Mutations in an antibody Fv directed at Arabidopsis VIP5

The target was the RTF1 homolog VIP5 of Arabidopsis thaliana, possibly a single domain of it. Its binding site lay across several strands and their neighbouring loops, where hydrophobic side chains sat among arginines and lysines.

Target sequence: VPTFEDVKEVTIRRSKLAKWLMEPFFEELIVGCFVRVGIGRSKSGPIYRLCWVKNVDATDPDKTYKLENKTTHKYLNVVWGNETSAARWQMAMISDGHPLEEEYRQWIREVERTNGRMPTKQDISEKKEAIQRTNS

Starting Fv: VH: QVQLVQSGAEVKKPGSSVKVSCKASGGTFSNYAIHWVRQAPGQGLEWMGIIIPMFDTAIYNQRFKGRVTITADESTSTAYMELSSLRSEDTAVYYCARGGEMLTNLYYMDVWGQGTLVTVSS VL: DIVMTQTPLSLSVTPGQPASISCRSSQSLLYEWGKTYLHWYLQKPGQSPQLLIYEVSNRASGVPDRFSGSGSGTDFTLKISRVEAEDVGVYYCMQSIDWPYTFGQGTKLEIK

A model of the two together, with the target as the first chain:
Amino acid sequence: VPTFEDVKEVTIRRSKLAKWLMEPFFEELIVGCFVRVGIGRSKSGPIYRLCWVKNVDATDPDKTYKLENKTTHKYLNVVWGNETSAARWQMAMISDGHPLEEEYRQWIREVERTNGRMPTKQDISEKKEAIQRTNS
Amino acid sequence: QVQLVQSGAEVKKPGSSVKVSCKASGGTFSNYAIHWVRQAPGQGLEWMGIIIPMFDTAIYNQRFKGRVTITADESTSTAYMELSSLRSEDTAVYYCARGGEMLTNLYYMDVWGQGTLVTVSS
Amino acid sequence: DIVMTQTPLSLSVTPGQPASISCRSSQSLLYEWGKTYLHWYLQKPGQSPQLLIYEVSNRASGVPDRFSGSGSGTDFTLKISRVEAEDVGVYYCMQSIDWPYTFGQGTKLEIK
């Protein structure tokens, strides 16, 4: 089971999604990573869910939106728990902050409750290395 | 074309419960959030809460103090709002409303149901 | 909870004339992504509310360009450049920066 630190290192922020949006390696890089999906704001601050990226959906070119200073029709298909909760998201909804340990624990509990799949430690190690190479 | 169709009007006695349904036609799915908003006769709009089916998460206006329960059944594309311990002040039209695709529109409601009148009288 | 205050609460307008509705919030509606979570709805007589303007100034699909929204921070305005008979109804502003979402009291627009 990957640790919180393992997942944190492969969680992609909105600014990075925007930075890499037009790169030929974009989809290969971010599939298998994590993102924090914003769902609203309570009196104690914004609320996020930590989700696993399954693929990039660009099949509807008329569904455009603004991501920071760019326009795109690329969407992230992400999973919370198992595949029955898979959903397609605008990258504009992704946090530019780092994940919280409580968000990781929520993700773990939902995967266990739904008998879902997790990345292996090997999968995460490979993603971490790919991210580091891209940042260099 | 997406539409939200709500269950019919109800007359209830004080102390009972009501469960209003909201069915999305056109295949509403875990990608949408469903809001519930009510309007007492001659009054303004009051947000009751939201359900986000993908995350199995419902958020409630604490004004209702645990009397409201919002659920969704993804297999039938139907959201439900149940209000318990009904009082005459709960007489209102209850609306469901959808945010837009991909949850960017969690923050406003662009498709509204037709409303369900719930009358609470002895 | 964030209080939304509309003025005026009632407005009578001669057809073809402009109308303006003010909405004030008890705290800023600007969020970290640079979005401002202020929206306007119209409820025509006997109908469900309909989205008119989202995020201060963006017209919803099918909304005529005689409707415009403006403002920032805590002060917002909805303008109708030339009121038509179909514009009658109650106008509501709504904030969605924090749960619970809250509406203004409504502004009833009537034709003289």
């Amino acid at each position: 089971v990957p640790t919180f630190e393992d997942v944190k290192e492969v969680t992609i922020r909105r600014s990075k999604l925007a930075k890499w949006l037009m790169e030929p390696f974009f989809e290969e890089l971010i599939v298998g990573c994590f993102v924090r999906v914003g769902i609203g704001r309570s009196k104690s601050g914004p609320i996020y869910r930590l989700c696993w990226v399954k693929n990039v959906d660009a099949t509807d070119p008329d569904k455009t939106y603004k991501l920071e200073n760019k326009t795109t029709h690329k969407y992230l298909n992400v999973v919370w728990g198992n595949e029955t909760s898979a959903a397609r998201w605008q990258m504009a909804m992704i946090s530019d902050g780092h994940p919280l340990e409580e968000e990781y624990r929520q993700w773990i509990r939902e995967v266990e409750r739904t008998n879902g799949r997790m990345p292996t430690k090997q999968d995460i190690s490979e993603k971490k290395e790919a991210i580091q190479r891209t940042n260099s | 074309q997406v539409q939200l169709v709500q269950s019919g009007a109800e007359v209830k006695k004080p102390g009972s419960s009501v469960k209003v349904s909201c069915k999305a036609s056109g295949g509403t799915f875990s990608n949408y959030a469903i809001h519930w908003v009510r309007q007492a006769p001659g009054q303004g709009l009051e947000w009751m809460g939201i359900i986000i089916p993908m995350f199995d998460t419902a958020i409630y206006n604490q004004r209702f103090k645990g009397r409201v329960t919002i659920t969704a059944d993804e297999s039938t594309s139907t959201a439900y709002m149940e209000l318990s311990s009904l009082r005459s002040e709960d007489t209102a039209v209850y609306y469901c409303a959808r945010g837009g695709e991909m949850l960017t529109n969690l923050y406003y409601m662009d498709v509204w149901g037709q409303g369900t009148l719930v009358t609470v009288s002895s | 909870d964030i209080v939304m205050t509309q003025t005026p609460l009632s407005l009578s307008v001669t057809p073809g004339q402009p109308a303006s509705i003010s909405c004030r919030s008890s705290q800023s509606l600007l969020y970290e992504w640079g979005k401002t979570y202020l929206h306007w709805y119209l409820q025509k007589p006997g109908q469900s509310p309909q989205l008119l303007i989202y995020e201060v100034s963006n017209r919803a699909s099918g909304v005529p360009d005689r409707f415009s929204g403006s403002g920032s921070g805590t002060d917002f305005t909805l303008k109708i450049s030339r009121v038509e008979a179909e514009d009658v109804g109650v106008y509501y502003c709504m904030q969605s920066i924090d749960w619970p979402y809250t509406f203004g009291q409504g502004t009833k627009l009537e034709i003289k």

Binder residues are marked HC (heavy chain) or LC (light chain) and numbered sequentially along each chain. All structures were computed, and each outcome was deduced from how a predictive model scored the interface, with nothing measured.

1. The first trial combined HC M54S in CDR-H2 with LC D98Q and LC W99Y in CDR-L3. On the target, the methionine had touched V78, S85, A87 and W89, the aspartate had paired with R41, and the tryptophan had covered I39 through S42 and I47. The rank was essentially unchanged, and the start remained the running best. The serine made little contact and the glutamine lost the salt bridge, while the tyrosine hydrogen-bonded to the target I39 backbone. Gains and losses may have cancelled.

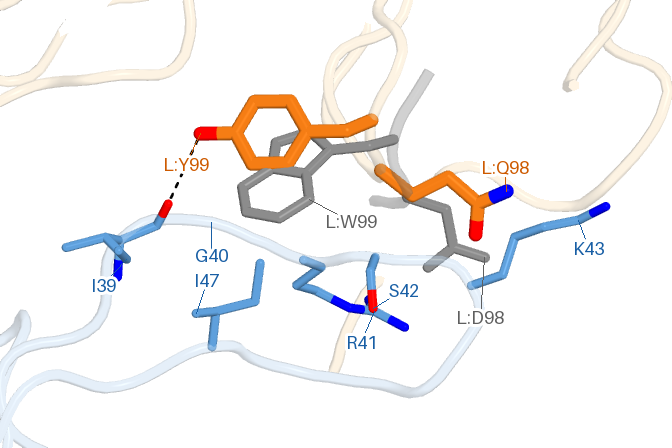
LC W99Y and LC D98Q near target I39, R41 and K43, with old side chains gray, new ones orange and target residues blue. The close-ups each come from a single predicted structure, whose polar contacts are dashed; a bond that most other predictions lack is treated as absent in the text.

2. HC M54F was tried with HC M102E and HC T104D in CDR-H3. HC M54 had lain against target V78 and W89, HC M102 against Y75 and R88, and HC T104 against Q90 and M93. The modelled interface improved, making this the running best. The phenylalanine spanned target V78 through W80, A86 and A87, the glutamate formed a salt bridge with R88, and the aspartate made little contact. Aromatic packing or charge pairing could have helped, but no mutation was tested alone.

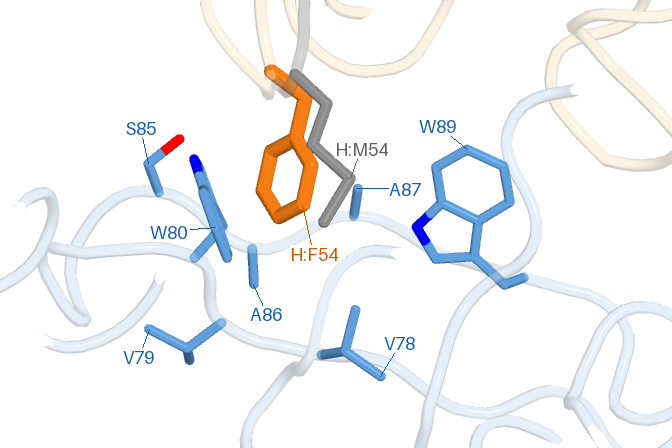
HC M54F among target V78, W80, A87 and W89.

3. LC I97K replaced a CDR-L3 isoleucine that rested on target R41. The variant ranked far lower. The Fv adopted a different pose, with a backbone hydrogen bond linking the lysine to target R88. A positive charge beside R41 probably disfavored the original arrangement.

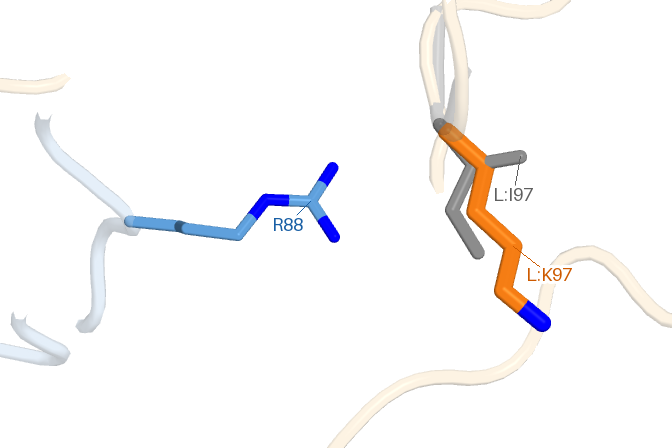
LC I97K near target R88, with the old binder overlaid on the new pose.

4. LC W99A removed the ring covering target I39 through S42 and I47. The result was probably inferior by the score. Alanine retained only the main-chain hydrogen bond to target R41, suggesting that the ring's packing had been useful.

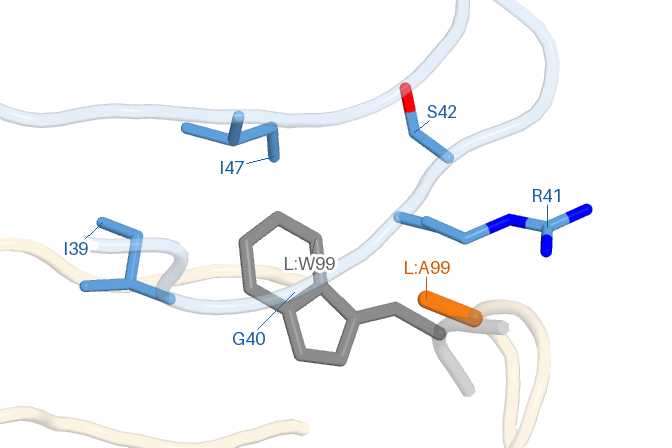
LC W99A beside target I39 through S42 and I47.

5. LC E32N neutralized a CDR-L1 glutamate that only grazed target R14 and Y48. The modelled interface deteriorated sharply, and the Fv could no longer be placed reliably. Such sparse contacts did not explain so large a loss, although attraction to R14 may have mattered.

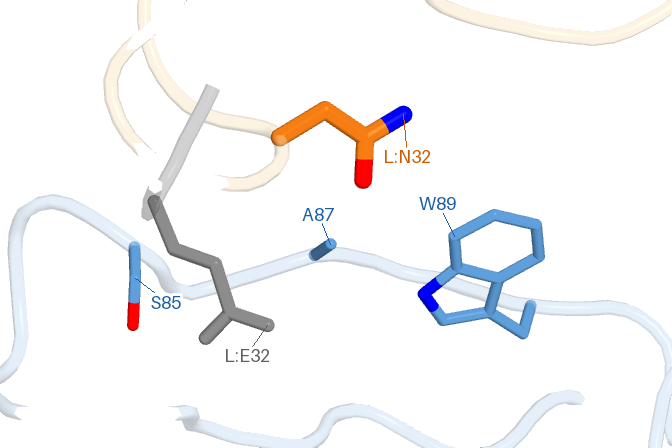
LC E32N with target S85, A87 and W89, the old binder overlaid on the new pose.

6. LC E32M put a hydrophobic side chain in place of that same glutamate near target R14 and Y48. This design was predicted to bind far worse. It docked differently, with the methionine against target S85, A87 and W89. Both replacements had removed a negative charge, which perhaps helped orient the Fv.

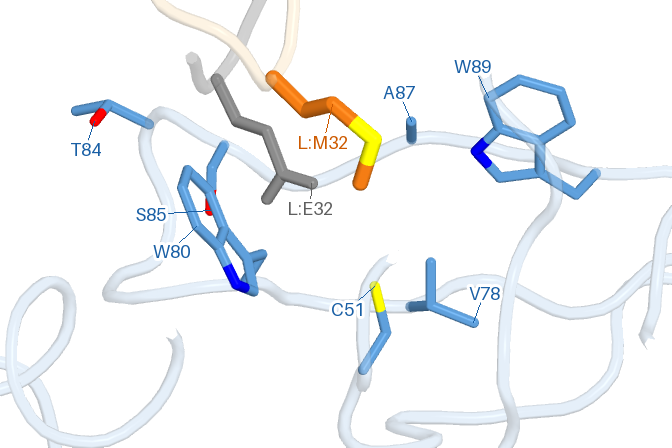
LC E32M with target W80, S85, A87 and W89, the old binder overlaid on the new pose.

7. LC W99H exchanged the tryptophan over target I39 through S42 and I47 for a smaller ring. The rank hardly moved, and the running best stood. Histidine touched target G40 and preserved the main-chain bond to R41, so a modest ring apparently sufficed.

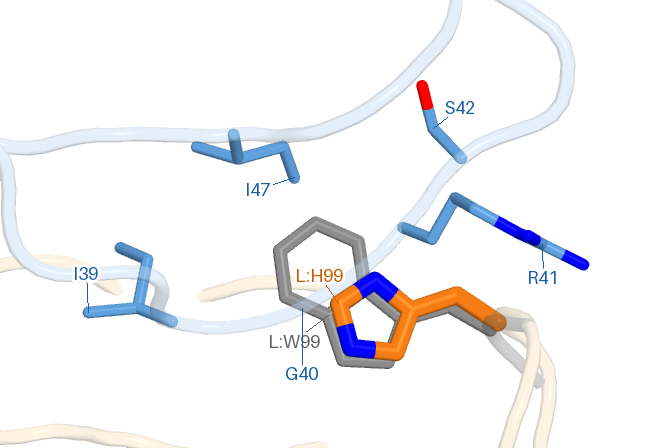
LC W99H beside target I39, G40, R41 and I47.

8. LC W99Y, now on its own, replaced the same tryptophan over target I39 through S42 and I47. It ranked higher and was carried forward. Tyrosine lay against target G40 and I47, kept the main-chain bond to R41, and added a hydrogen bond to the I39 backbone. A ring bearing a well-placed hydroxyl likely explained the gain, which the different sequence context of trial 1 may have masked.

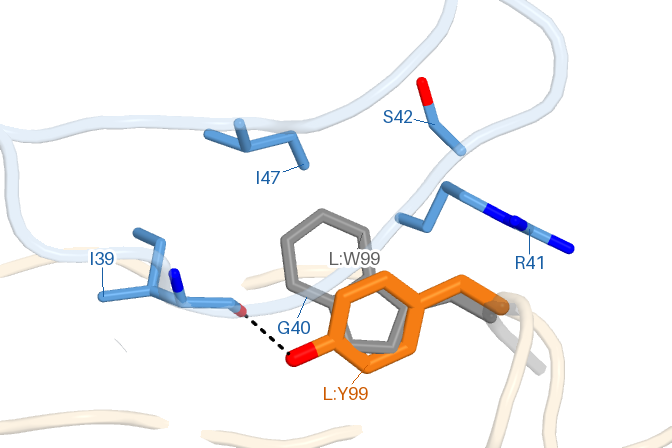
LC W99Y beside target I39, G40, R41 and I47.

9. HC N31M altered a CDR-H1 asparagine that just brushed target A86. Predicted binding stayed about level, and the mutation was not kept. Methionine reached target A87, but this peripheral contact seemed to add little.

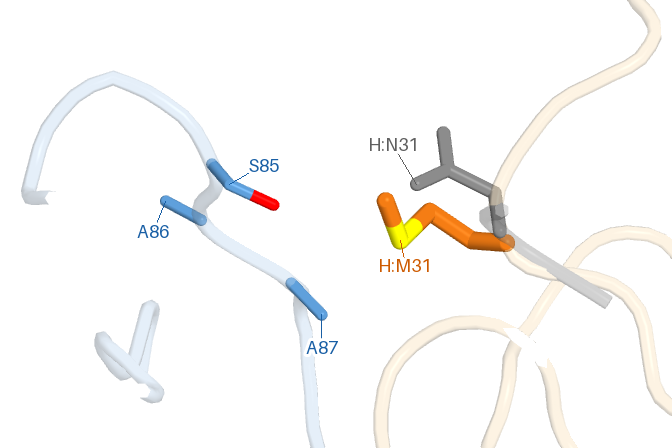
HC N31M near target S85, A86 and A87.

10. LC Y99E substituted an acid for the tyrosine that contacted target G40, I47 and the I39 backbone. By the score, the variant was far inferior. Of those at this position, only the main-chain bond to target R41 survived as a contact. Glutamate offered neither a ring nor a side-chain hydrogen-bond donor, and partly burying its charge was probably costly.

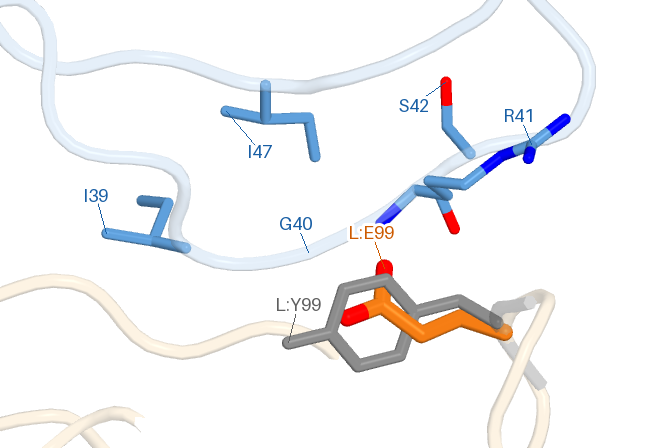
LC Y99E beside target I39, G40, R41 and I47.

11. HC L106G removed a CDR-H3 side chain lodged against target I39 and W89. The design ranked lower. Glycine made no lasting contact, presumably leaving this hydrophobic patch less covered and the loop more flexible.

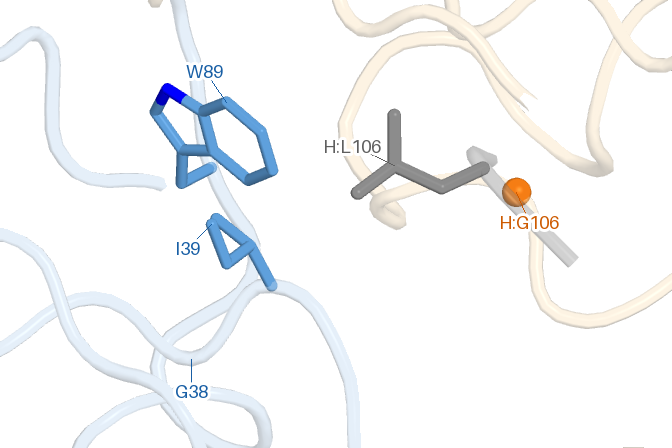
HC L106G near target G38, I39 and W89.

12. HC L106F enlarged the same leucine against target I39 and W89. Predicted to bind better, this variant became the running best. Phenylalanine kept both contacts and extended to target G40 and M93. Fuller coverage of the patch apparently outweighed the lost salt bridge between HC E102 and target R88.

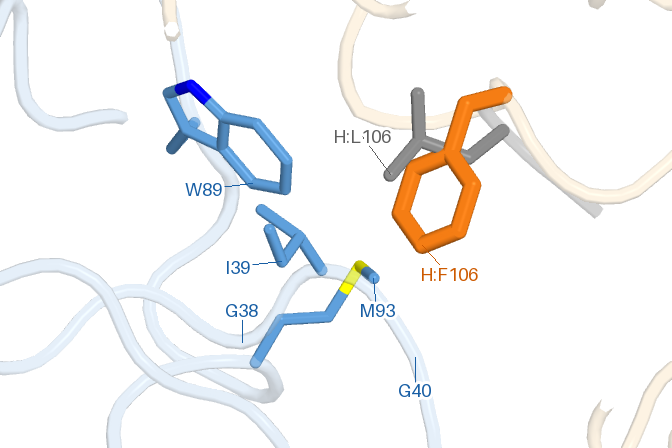
HC L106F among target I39, G40, W89 and M93.

13. LC W33Y changed a CDR-L1 tryptophan that leaned on target R14, A92 and M93. The modelled interface neither improved nor deteriorated appreciably, so tryptophan stayed. Tyrosine touched target R14 and E68, suggesting that either ring could serve beside the arginine.

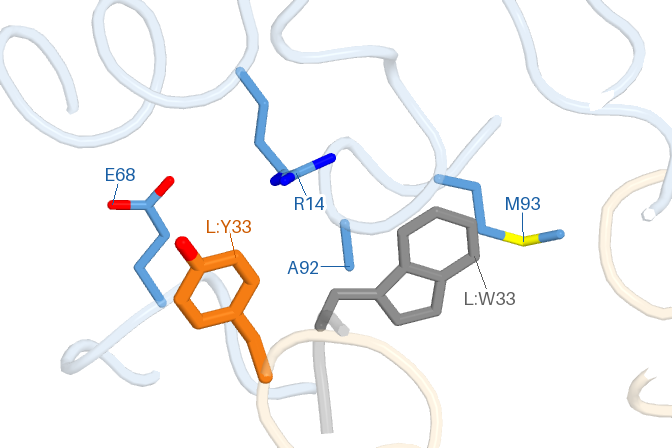
LC W33Y with target R14, E68, A92 and M93.

14. LC Y31D replaced a CDR-L1 tyrosine lying against target R41. The variant ranked about even with the running best and was not adopted. Aspartate scarcely reached R41, and LC E32 traded a salt bridge with target R14 for a hydrogen bond to Y48. New packing of LC W33 against target G38 and Y48 may have compensated.

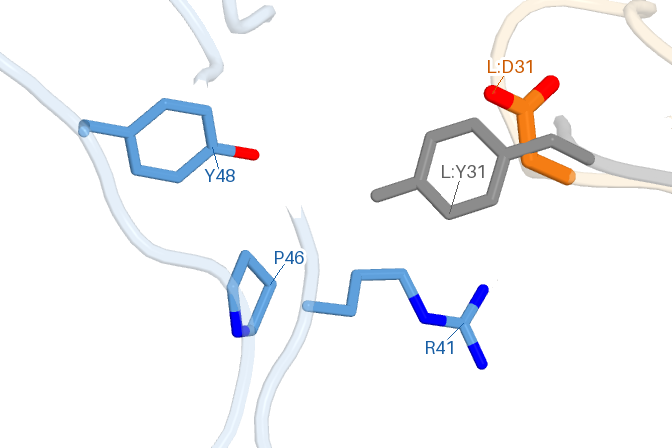
LC Y31D near target R41, P46 and Y48.

The overall best design came from trial 12 and carried HC M54F, HC M102E, HC T104D, HC L106F and LC W99Y. It ranked far higher than the start, and its interface was predicted with confidence.

Final Fv: VH: QVQLVQSGAEVKKPGSSVKVSCKASGGTFSNYAIHWVRQAPGQGLEWMGIIIPFFDTAIYNQRFKGRVTITADESTSTAYMELSSLRSEDTAVYYCARGGEELDNFYYMDVWGQGTLVTVSS VL: DIVMTQTPLSLSVTPGQPASISCRSSQSLLYEWGKTYLHWYLQKPGQSPQLLIYEVSNRASGVPDRFSGSGSGTDFTLKISRVEAEDVGVYYCMQSIDYPYTFGQGTKLEIK

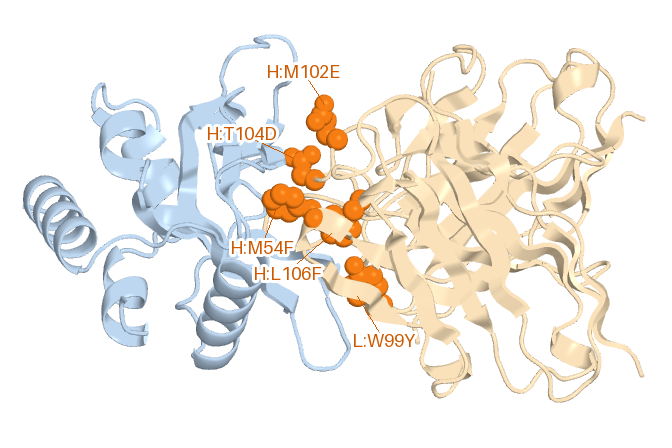
The final complex, with the target pale blue, the binder pale orange and side chains that differ from the start as orange spheres.

Overall, the predictions favored a large hydrophobic side chain at HC 106 over target I39 and W89, and a ring at LC 99, preferably a tyrosine bonding to the target I39 backbone. Phenylalanine at HC 54 and acids at HC 102 and HC 104 were favored as a group, while HC F55, never varied, covered the patch around target V37, W80 and W89. Around this core, LC E32, LC D98 and HC E102 paired with target R14, R41 and K63, respectively. The predictions argued against neutralizing LC 32, placing a positive charge at LC 97, stripping the side chain from HC 106, or giving LC 99 an acid or, probably, a very small side chain.